# Nanobody edits at the interface with LptB

The target is the lipopolysaccharide export system ATP-binding protein LptB from Pseudomonadota.

Target sequence: MTEAALETRHLAVSFGGVRATRDVSFSVAPKELVAIIGPNGAGKSTLLNLITGVLKPDSGQVLTAGKDITGWKPHHIVRAGIGRKFQVPSTFDDLSVRENIEVSVNGPGAARGGGMNVDTVLERVGLTAKADTLACNLSHGHRQWLEIGMVLALRPRVLLLDEPTAGMTPEETARTAEIARDVAQVCSVVAIEHDMSFVRALNCRTVVLHQGALLRDSDFQTISEDEEVRDIYLGRQT

Starting nanobody, numbered sequentially rather than by an antibody scheme: QVQLQESGGGLVQAGGSLRLSCAASGSVFDILKMGWYRQAPGKQREFVAISVVSIIKYAGSVKGRFTISRDNAKNTVYLQMNSLEPEDTAVYYCNVNVGYGKYWGQGTQVTVSA

Structure prediction before any mutation:
């Protein structure tokens, strides 16, 4: 296999005897778009925390482009090319949209010869018309797009989107899926969600987590028709 | 984790000056934002001044009177407050961003008497 943009090998972690991540192995190809899904409590956040260095695994490895980054500090992992947009907004509310992007372009986290052009980022996330608006005055959906842009501006190898559509309208969710597909043309994108509406709009390779383990890894159509996956989500919908 | 220590507050007469400082310690790596906010009794916390990478911004009410500066080697941010007015009376808070974390100081009281 050509070097994966992101790879986990037998990744595991436990807290007080609870196996929050159970021998998770998977890989993401360069410029691949992947959705990771599962009900709340399936281990999605723990997996992201292990990949981004927020948590250290008990065993297993995390690699990016063949480099072992297991247990590295978060700021080193960002510099190695793995950027994460968290569910909770992290914009600089007192700066304009343009200024928030400039922080990333000019900041220490920018990889591989500096950040992306500010106007290009604004266009890719659909915020050119809002460039001079303060981040605190953005709608929830526009703020999420700004956060995606701030990470994209670092020119990451892998962009991790942690529940990017939480609190969005259906129209905003569809637009966010378009943004994710466009961004996948320049870096690998891993989008984490528990709600199937965004994942359906992405229509991409879909990985299912359940109780800390990989249950499935297939195209979206196959996943959407999977009886065990449906049962897991039906049990959570009541 | 990151700890913040503010100092330099106190009582001053209108027209006077104070210099606040805030030192960050602990797991400090690549501090992006260092800034000052304030909260008067019964009011919401409000932005005063921030330094984010190469960007410096001030609230309109303090522009021209307050100056933010930082010493990256000491992980310390300063707020030079000149021409103080009674309306500047508040608890002043230091705020920093380190990686994905946002941290706040305990606050330092500034009181400006008429």
């Amino acid at each position: 296999m050509t070097e994966a943009a992101l790879e986990t090998r037998h990744l595991a972690v436990s807290f007080g005897g609870v196996r929050a991540t159970r021998d998770v192995s998977f890989s993401v190809a360069p410029k691949e778009l992947v959705a990771i899904i599962g009900p709340n409590g399936a281990g999605k956040s723990t997996l992201l925390n292990l990949i981004t260095g927020v948590l250290k695994p008990d065993s297993g490895q995390v690699l990016t482009a063949g480099k072992d980054i297991t247990g590295w500090k978060p700021h080193h992992i960002v510099r190695a090319g793995i950027g994460r947009k968290f569910q909770v907004p992290s914009t600089f509310d007192d700066l304009s949209v343009r200024e928030n992007i400039e922080v990333s372009v000019n900041g220490p986290g920018a990889a591989r010869g500096g950040g992306m052009n500010v106007d290009t980022v604004l266009e890719r996330v659909g915020l050119t018309a809002k460039a001079d608006t303060l981040a605190c005055n953005l709608s929830h959906g526009h703020r999420q797009w700004l956060e995606i842009g701030m990470v994209l501006a670092l020119r990451p190898r892998v962009l991790l989107l942690d529940e990017p559509t939480a609190g969005m309208t259906p129209e905003e969710t569809a637009r966010t899926a378009e943004i994710a597909r466009d961004v996948a043309q320049v870096c690998s994108v891993v989008a984490i969600e528990h709600d199937m509406s965004f994942v359906r709009a992405l229509n991409c390779r879909t990985v299912v987590l359940h109780q800390g383990a990989l249950l499935r890894d297939s195209d979206f159509q196959t996943i959407s028709e999977d009886e065990e996956v449906r049962d897991i989500y039906l049990g959570r919908q009541t | 984790q990151v700890q913040l220590q503010e100092s330099g507050g106190g009582l001053v007469q209108a027209g006077g000056s104070l210099r606040l400082s805030c030192a960050a310690s602990g797991s400090v790596f690549d501090i992006l934002k260092m800034g000052w906010y304030r909260q008067a009794p019964g009011k919401q916390r409000e932005f005063v001044a921030i330094s984010v990478v190469s960007i410096i911004k001030y609230a309109g009410s303090v522009k021209g009177r307050f100056t933010i500066s930082r010493d990256n080697a000491k992980n310390t941010v300063y707020l030079q407050m000149n021409s103080l007015e009674p309306e500047d009376t508040a608890v002043y808070y230091c705020n920093v961003n380190v990686g994905y974390g946002k941290y706040w100081g305990q606050g330092t009281q500034v009181t400006v008497s008429a």

All structures and binding outcomes here are computational predictions, and none has been measured.

## CDR2 and CDR3 around target Phe92

The first mutant changes binder valine 52 to phenylalanine and lysine 102 to glutamate in the starting nanobody, which serves as the template. Val52 in CDR2 rests against target Phe92, Leu95 and Val103, while Lys102 in CDR3 only grazes target Pro89 and Thr91. By the model, the mutant is far less likely to bind, and the template is unchanged. No reliable complex emerges. A phenyl ring may be too large for the space at position 52, although the charge reversal cannot be excluded as a cause.

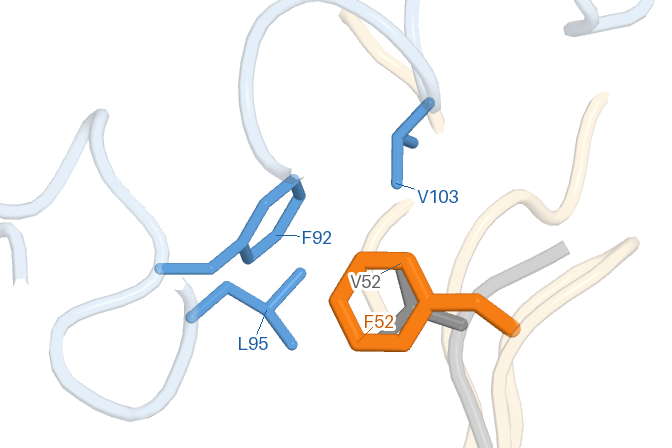
Binder valine 52 to phenylalanine beside target Phe92, Leu95 and Val103, with the old side chain gray, the new one orange and target residues blue. Dashes in these pictures mark polar contacts in a single prediction; the text counts only contacts that most of the models share.

The next mutant combines asparagine 97 to arginine with lysine 102 to aspartate, both in CDR3. Asn97 lies against target Phe92, and Lys102 is at the edge of the interface. Predicted affinity increases, and this mutant becomes the template. Arg97 keeps the Phe92 contact and adds hydrogen bonds to the target backbone at Ser90 and Thr91, while Asp102 has no stable partner. Arginine's reach and its hydrogen-bond donors plausibly suit this loop, but the two edits are not tested separately.

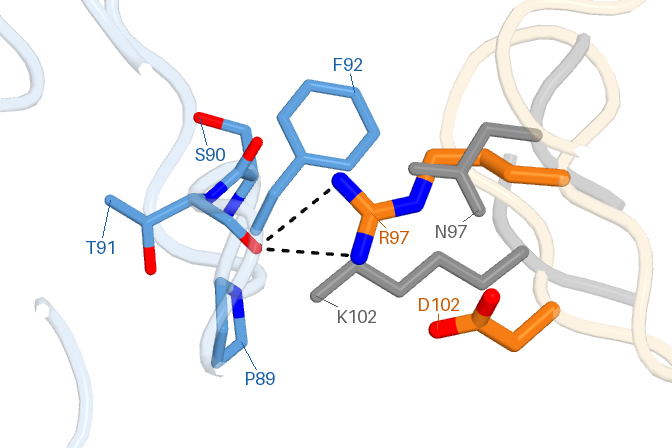
Binder asparagine 97 to arginine and lysine 102 to aspartate, with target Pro89, Ser90, Thr91 and Phe92.

## The binder loops along target Phe86 to Pro108

Aspartate 30 to leucine, leucine 32 to tyrosine, serine 54 to valine and arginine 97 to lysine are made together. In CDR1, Asp30 and Leu32 meet target Pro108, and Leu32 also touches Phe92. Ser54 in CDR2 brushes target Asn106, and Arg97 bonds to the target backbone. Computed binding goes down, so the edits are dropped. Leu30 adds target His75 and Val54 settles against Asn106, while Tyr32 trades Phe92 for Pro89 and Val103. Lys97 loses the backbone bonds, and framework Tyr37 loses its hydrogen bond to target Asp94. These polar losses may outweigh the added packing.

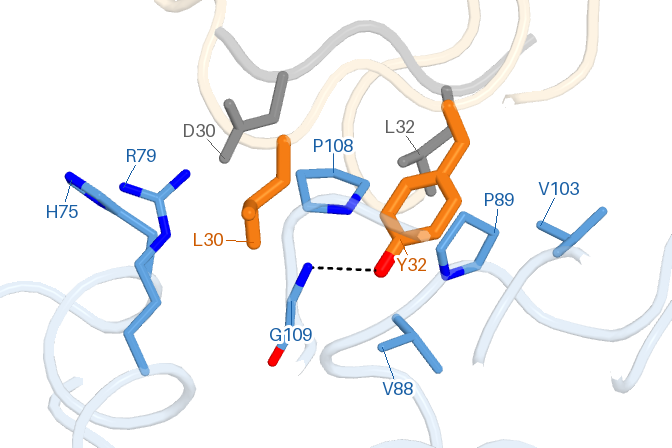
Binder leucine 32 to tyrosine and aspartate 30 to leucine, with target His75, Pro89, Val103 and Pro108.

Another mutant pairs serine 54 to phenylalanine with tyrosine 100 to histidine. Ser54 has little contact with target Asn106, whereas Tyr100 in CDR3 lies against target Phe86 and Ser90. Predicted binding is weaker, and the template stands. Phe54 reaches target Glu102 and Asn106, but His100 holds no lasting contact, and binder Asp30 and Val53 each lose some packing. The smaller, more polar histidine ring probably covers Phe86 less well than tyrosine does.

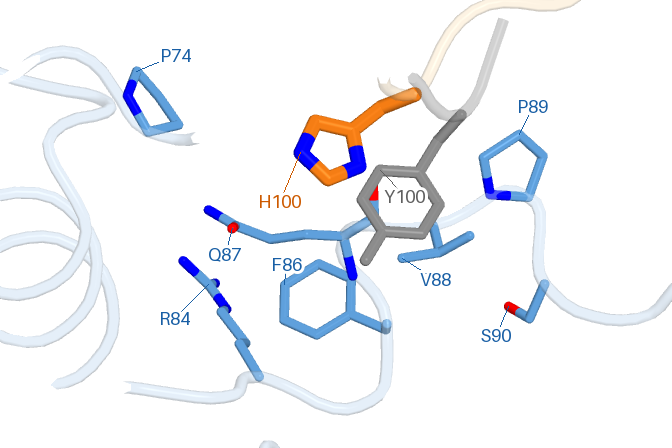
Binder tyrosine 100 to histidine, with target Arg84, Phe86 and Ser90.

Valine 53 to glutamate is then combined with tyrosine 100 to glutamine. Val53 in CDR2 touches target Asn106 and Gly107, and Tyr100 covers target Phe86 and Ser90. Predicted affinity decreases, and neither edit is kept. Gln100 retains only Phe86, and Glu53 merely skims target Val103, Gly107 and Pro108. Binder Asp30 and Leu32 both leave target Pro108. A carboxylate with no charged partner may sit poorly here, and the loss of the aromatic ring may add to the cost.

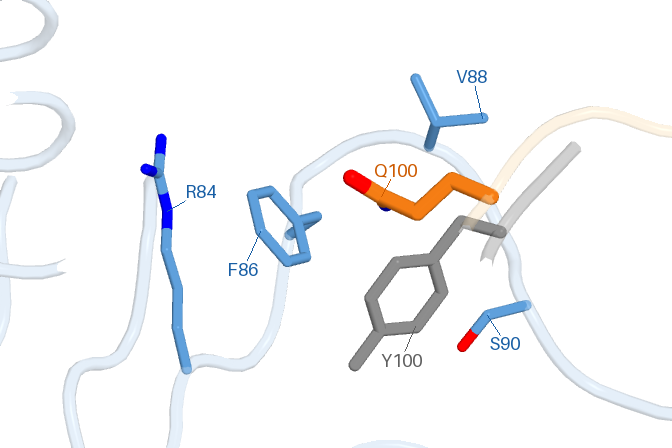
Binder tyrosine 100 to glutamine, with target Arg84, Phe86, Val88 and Ser90.

## The target surface at Val78, Leu95 and Val103

The following mutant carries valine 52 to alanine and glycine 99 to glutamine. Val52 contacts target Phe92, Leu95 and Val103, while Gly99 in CDR3 has no consistent partner. The model rates this mutant more likely to bind, and it replaces the template. Ala52 only lightly touches Leu95 and Val103, but Gln99 now rests on target Val78, and binder Tyr100 gains packing against Val78 and Arg84. Better seating of CDR3 may explain the gain, and the smaller residue at position 52 could also help.

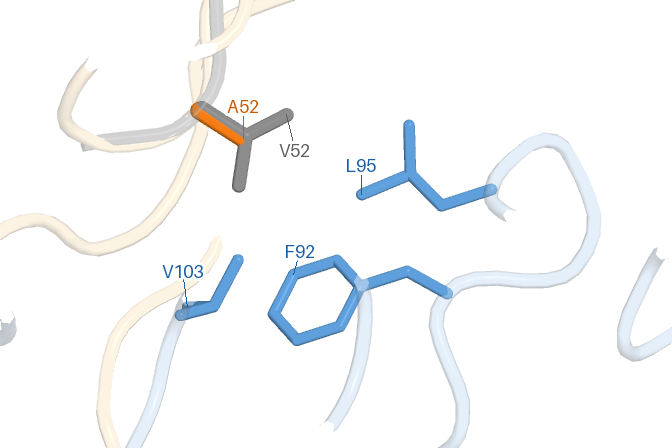
Binder valine 52 to alanine, with target Phe92, Leu95 and Val103.

Leucine 32 to isoleucine, lysine 33 to leucine, valine 53 to threonine and isoleucine 55 to leucine come next. In CDR1, Leu32 touches target Phe92, Val103 and Pro108, and Lys33 touches Phe92. In CDR2, Val53 meets target Val103 and Asn106, and Ile55 meets Glu99. Computed binding goes up, and all of these edits enter the template. Ile32 keeps Phe92 and Pro108, Leu33 keeps Phe92, and Thr53 just brushes Asn106. Leu55 spans target Leu95, Glu99 and Val103, while binder Ile50, Ala52 and Ser54 gain packing on target Leu95, Val103 and Asn106, respectively. A closer fit of CDR2 and an uncharged side chain against Phe92 are plausible contributors, though no edit is isolated.

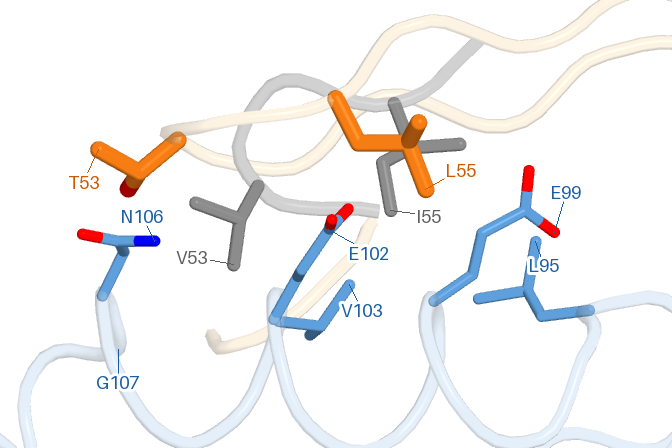
Binder isoleucine 55 to leucine and valine 53 to threonine, with target Leu95, Glu99, Val103 and Asn106.

## Contacts near target Arg79, Phe92 and Glu99

One mutant brings together aspartate 30 to isoleucine, lysine 57 to glutamate, glutamine 99 to tryptophan and tyrosine 100 to histidine. Asp30 forms a salt bridge with target Arg79. Lys57 in CDR2 forms one with target Glu99 and bonds to the Asp94 backbone. Gln99 touches target Val78, while Tyr100 lies among Pro74, Val78, Arg84 and Phe86 and bonds to the Arg84 backbone. Predicted binding is much weaker, and the template is retained. The model finds no dependable arrangement of the complex. The edits remove the charges needed for both salt bridges and put an acid where it would face target Glu99, either of which could be damaging, as could the CDR3 changes.

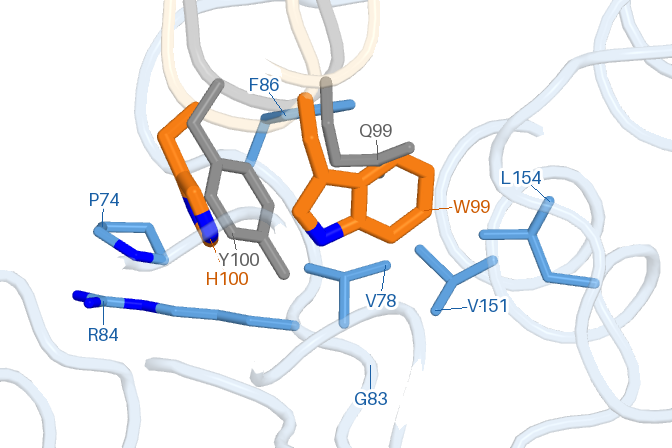
Binder tyrosine 100 to histidine and glutamine 99 to tryptophan, with target Pro74, Val78, Arg84 and Phe86.

Within CDR1, phenylalanine 29 to isoleucine accompanies leucine 33 to tyrosine. Phe29 lies against target His75, and Leu33 against target Phe92. The mutant is less likely to bind, by the model, and is set aside. Both new residues keep the same partners, so the contacts do not explain the decline.

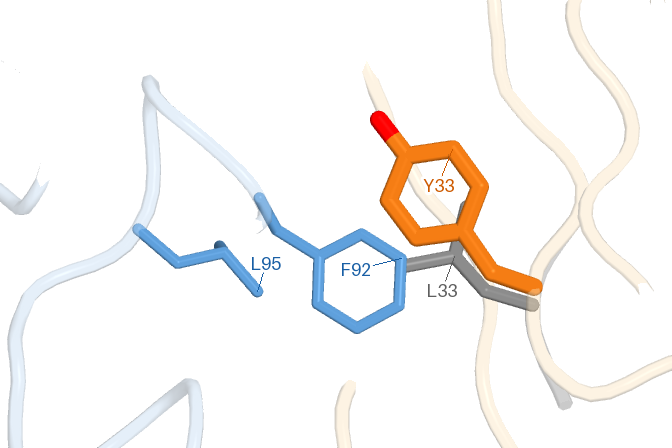
Binder leucine 33 to tyrosine, with target Phe92 and Leu95.

Aspartate 30 to glutamate is paired with arginine 97 to glutamate. Asp30 touches target His75 and Pro108 and pairs with Arg79, while Arg97 rests on target Phe92 and bonds to the Thr91 backbone. Predicted affinity decreases, leaving the template in place. Glu30 preserves the salt bridge but loses His75, and Glu97 keeps only Phe92. Binder Tyr100 also loses its bond to target Arg84. Glutamate cannot donate a hydrogen bond as arginine does, which may loosen CDR3.

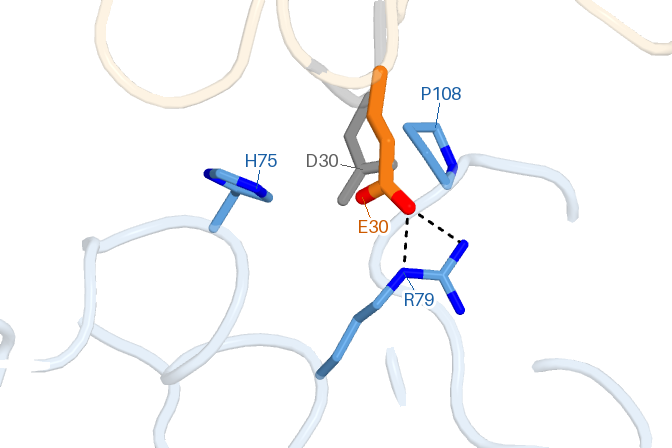
Binder aspartate 30 to glutamate, with target His75, Arg79 and Pro108.

## CDR2 and CDR3 against the target backbone

A further mutant has isoleucine 32 to valine, serine 54 to asparagine, arginine 97 to lysine and tyrosine 100 to threonine. Ile32 contacts target Phe92 and Pro108. Ser54 hydrogen-bonds to target Asn106, and Arg97 and Tyr100 bond to the target backbone at Thr91 and Arg84. Computed binding goes down, and the edits are discarded. Val32 keeps its partners and Lys97 stays on Phe92, but Asn54 hardly reaches Asn106 and Thr100 has no persistent contact. The loss of these hydrogen bonds and of the tyrosine's broad packing probably contributes.

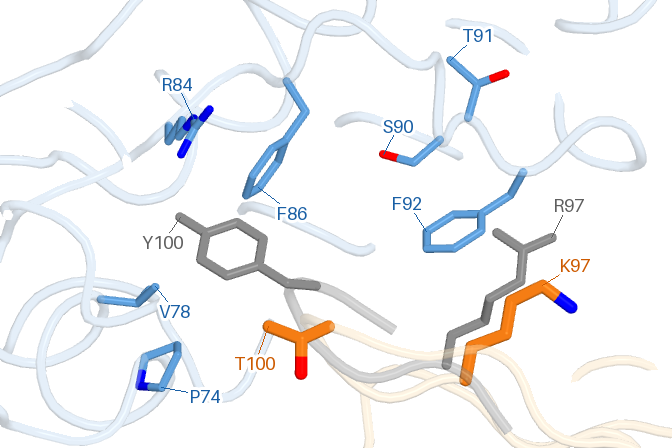
Binder tyrosine 100 to threonine and arginine 97 to lysine, with target Val78, Arg84, Phe86, Thr91 and Phe92.

In CDR2, alanine 52 to glycine joins lysine 57 to arginine. Ala52 touches target Val103, while Lys57 lies along target Leu95, pairs with Glu99 and bonds to the Asp94 backbone. Predicted affinity decreases sharply, and the template holds. Arg57 keeps Leu95 and the salt bridge but loses the backbone bond. Gly52 makes no regular contact, and binder Leu55 leaves target Val103. Positive charge alone may not suffice at position 57, and glycine may leave a gap or make the loop too flexible.

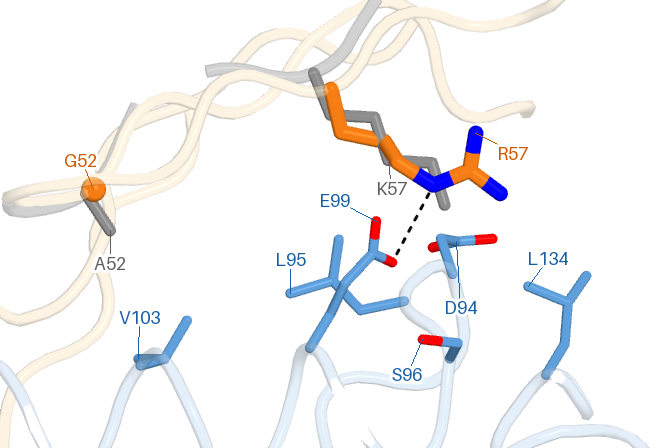
Binder lysine 57 to arginine and alanine 52 to glycine, with target Asp94, Leu95, Glu99 and Val103.

Glutamine 99 to phenylalanine and tyrosine 100 to phenylalanine alter neighboring CDR3 positions. Both original residues touch target Val78, and Tyr100 also meets Pro74, Phe86 and Arg84, to whose backbone it bonds. Predicted binding is weaker, so the template does not change. Phe99 spreads over target Val78, Phe86, Pro108, Gly109 and Leu154 and forms a backbone hydrogen bond with Gln87. Phe100 loses Phe86 and the Arg84 bond. The missing hydroxyl may matter, but the broader contacts do not readily explain a decline.

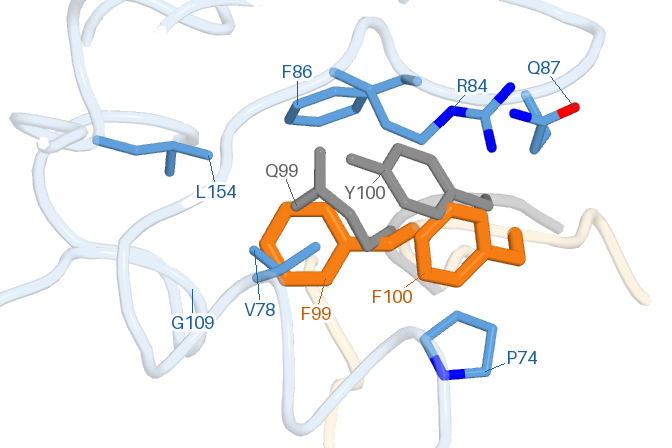
Binder tyrosine 100 to phenylalanine and glutamine 99 to phenylalanine, with target Val78, Arg84, Phe86, Gln87 and Leu154.

## CDR1 and CDR2 against the target helices

Phenylalanine 29 to methionine is made with leucine 55 to tyrosine. Phe29 contacts target His75, and Leu55 covers target Leu95, Glu99 and Val103. Computed binding goes down steeply, and the mutant is not carried forward. Met29 stays on His75. Tyr55 gains a hydrogen bond to Glu99 but gives up Leu95 and Val103, and binder Ser54 loses its packing on target Asn106. The new bond is probably poor compensation for the lost nonpolar fit.

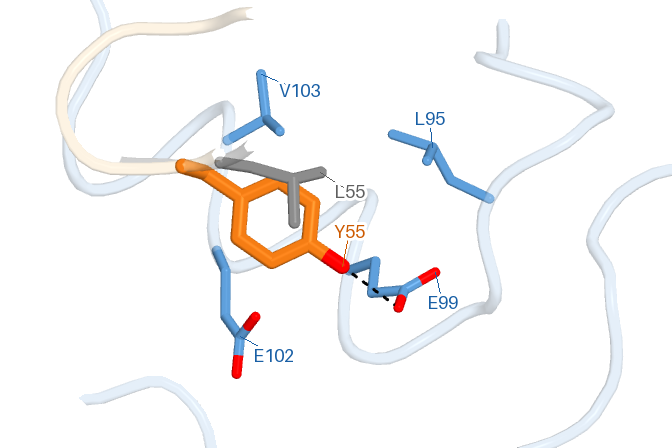
Binder leucine 55 to tyrosine, with target Leu95, Glu99, Glu102 and Val103.

Phenylalanine 29 to tryptophan is combined with isoleucine 32 to glycine. Phe29 rests on target His75, and Ile32 bridges target Phe92 and Pro108. By the model, this mutant is much less likely to bind, and the template remains. Trp29 keeps His75, whereas Gly32 loses Phe92 and scarcely reaches Pro108. Binder Leu33 gains target Val103 as Leu55 loses it. Removing the side chain at position 32 likely leaves a hydrophobic gap, although the tryptophan may also contribute.

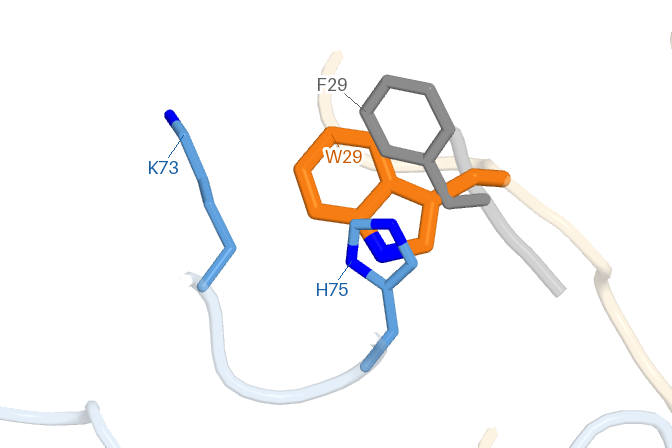
Binder phenylalanine 29 to tryptophan, with target Lys73 and His75.

## The complete interface

The best design is the current template, whose predicted binding is much stronger than that of the starting nanobody and whose interface is modelled with confidence. It carries Ile32 and Leu33 in CDR1, Ala52, Thr53 and Leu55 in CDR2, and Arg97, Gln99 and Asp102 in CDR3.

Final sequence: QVQLQESGGGLVQAGGSLRLSCAASGSVFDIILMGWYRQAPGKQREFVAISATSLIKYAGSVKGRFTISRDNAKNTVYLQMNSLEPEDTAVYYCNVRVQYGDYWGQGTQVTVSA

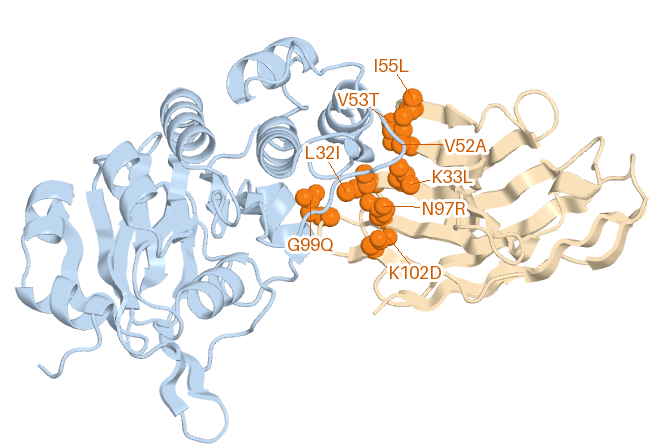
The whole final complex, with the target pale blue, the binder pale orange and side chains that differ from the start shown as orange spheres.

Because every mutant combines edits, preferences at single positions are inferences. The predictions favor aliphatic packing on the target's Phe92, Leu95, Val103 and Pro108, supplied by binder Ile32, Leu33, Ile50, Leu55 and a small Ala52. Nearby, binder Phe29 covers target His75, Gln99 rests on target Val78, and framework Tyr37 and Phe47 meet target Asp94.

They also favor specific polar partners: binder Asp30 for target Arg79, Lys57 for target Glu99 and the Asp94 backbone, and Ser54 for target Asn106. In CDR3, Arg97 donates a hydrogen bond to the target backbone at Thr91, and Tyr100 supplies both a broad ring and a bond to the backbone at target Arg84.

The predictions argue against glycine at binder positions 32 and 52, aromatic rings at 52 and 55, acids at 57 and 97, and replacing Tyr100. Even swaps between lysine and arginine at 57 or 97 lose backbone bonds, and added contacts from a bulkier side chain do not by themselves ensure stronger predicted binding.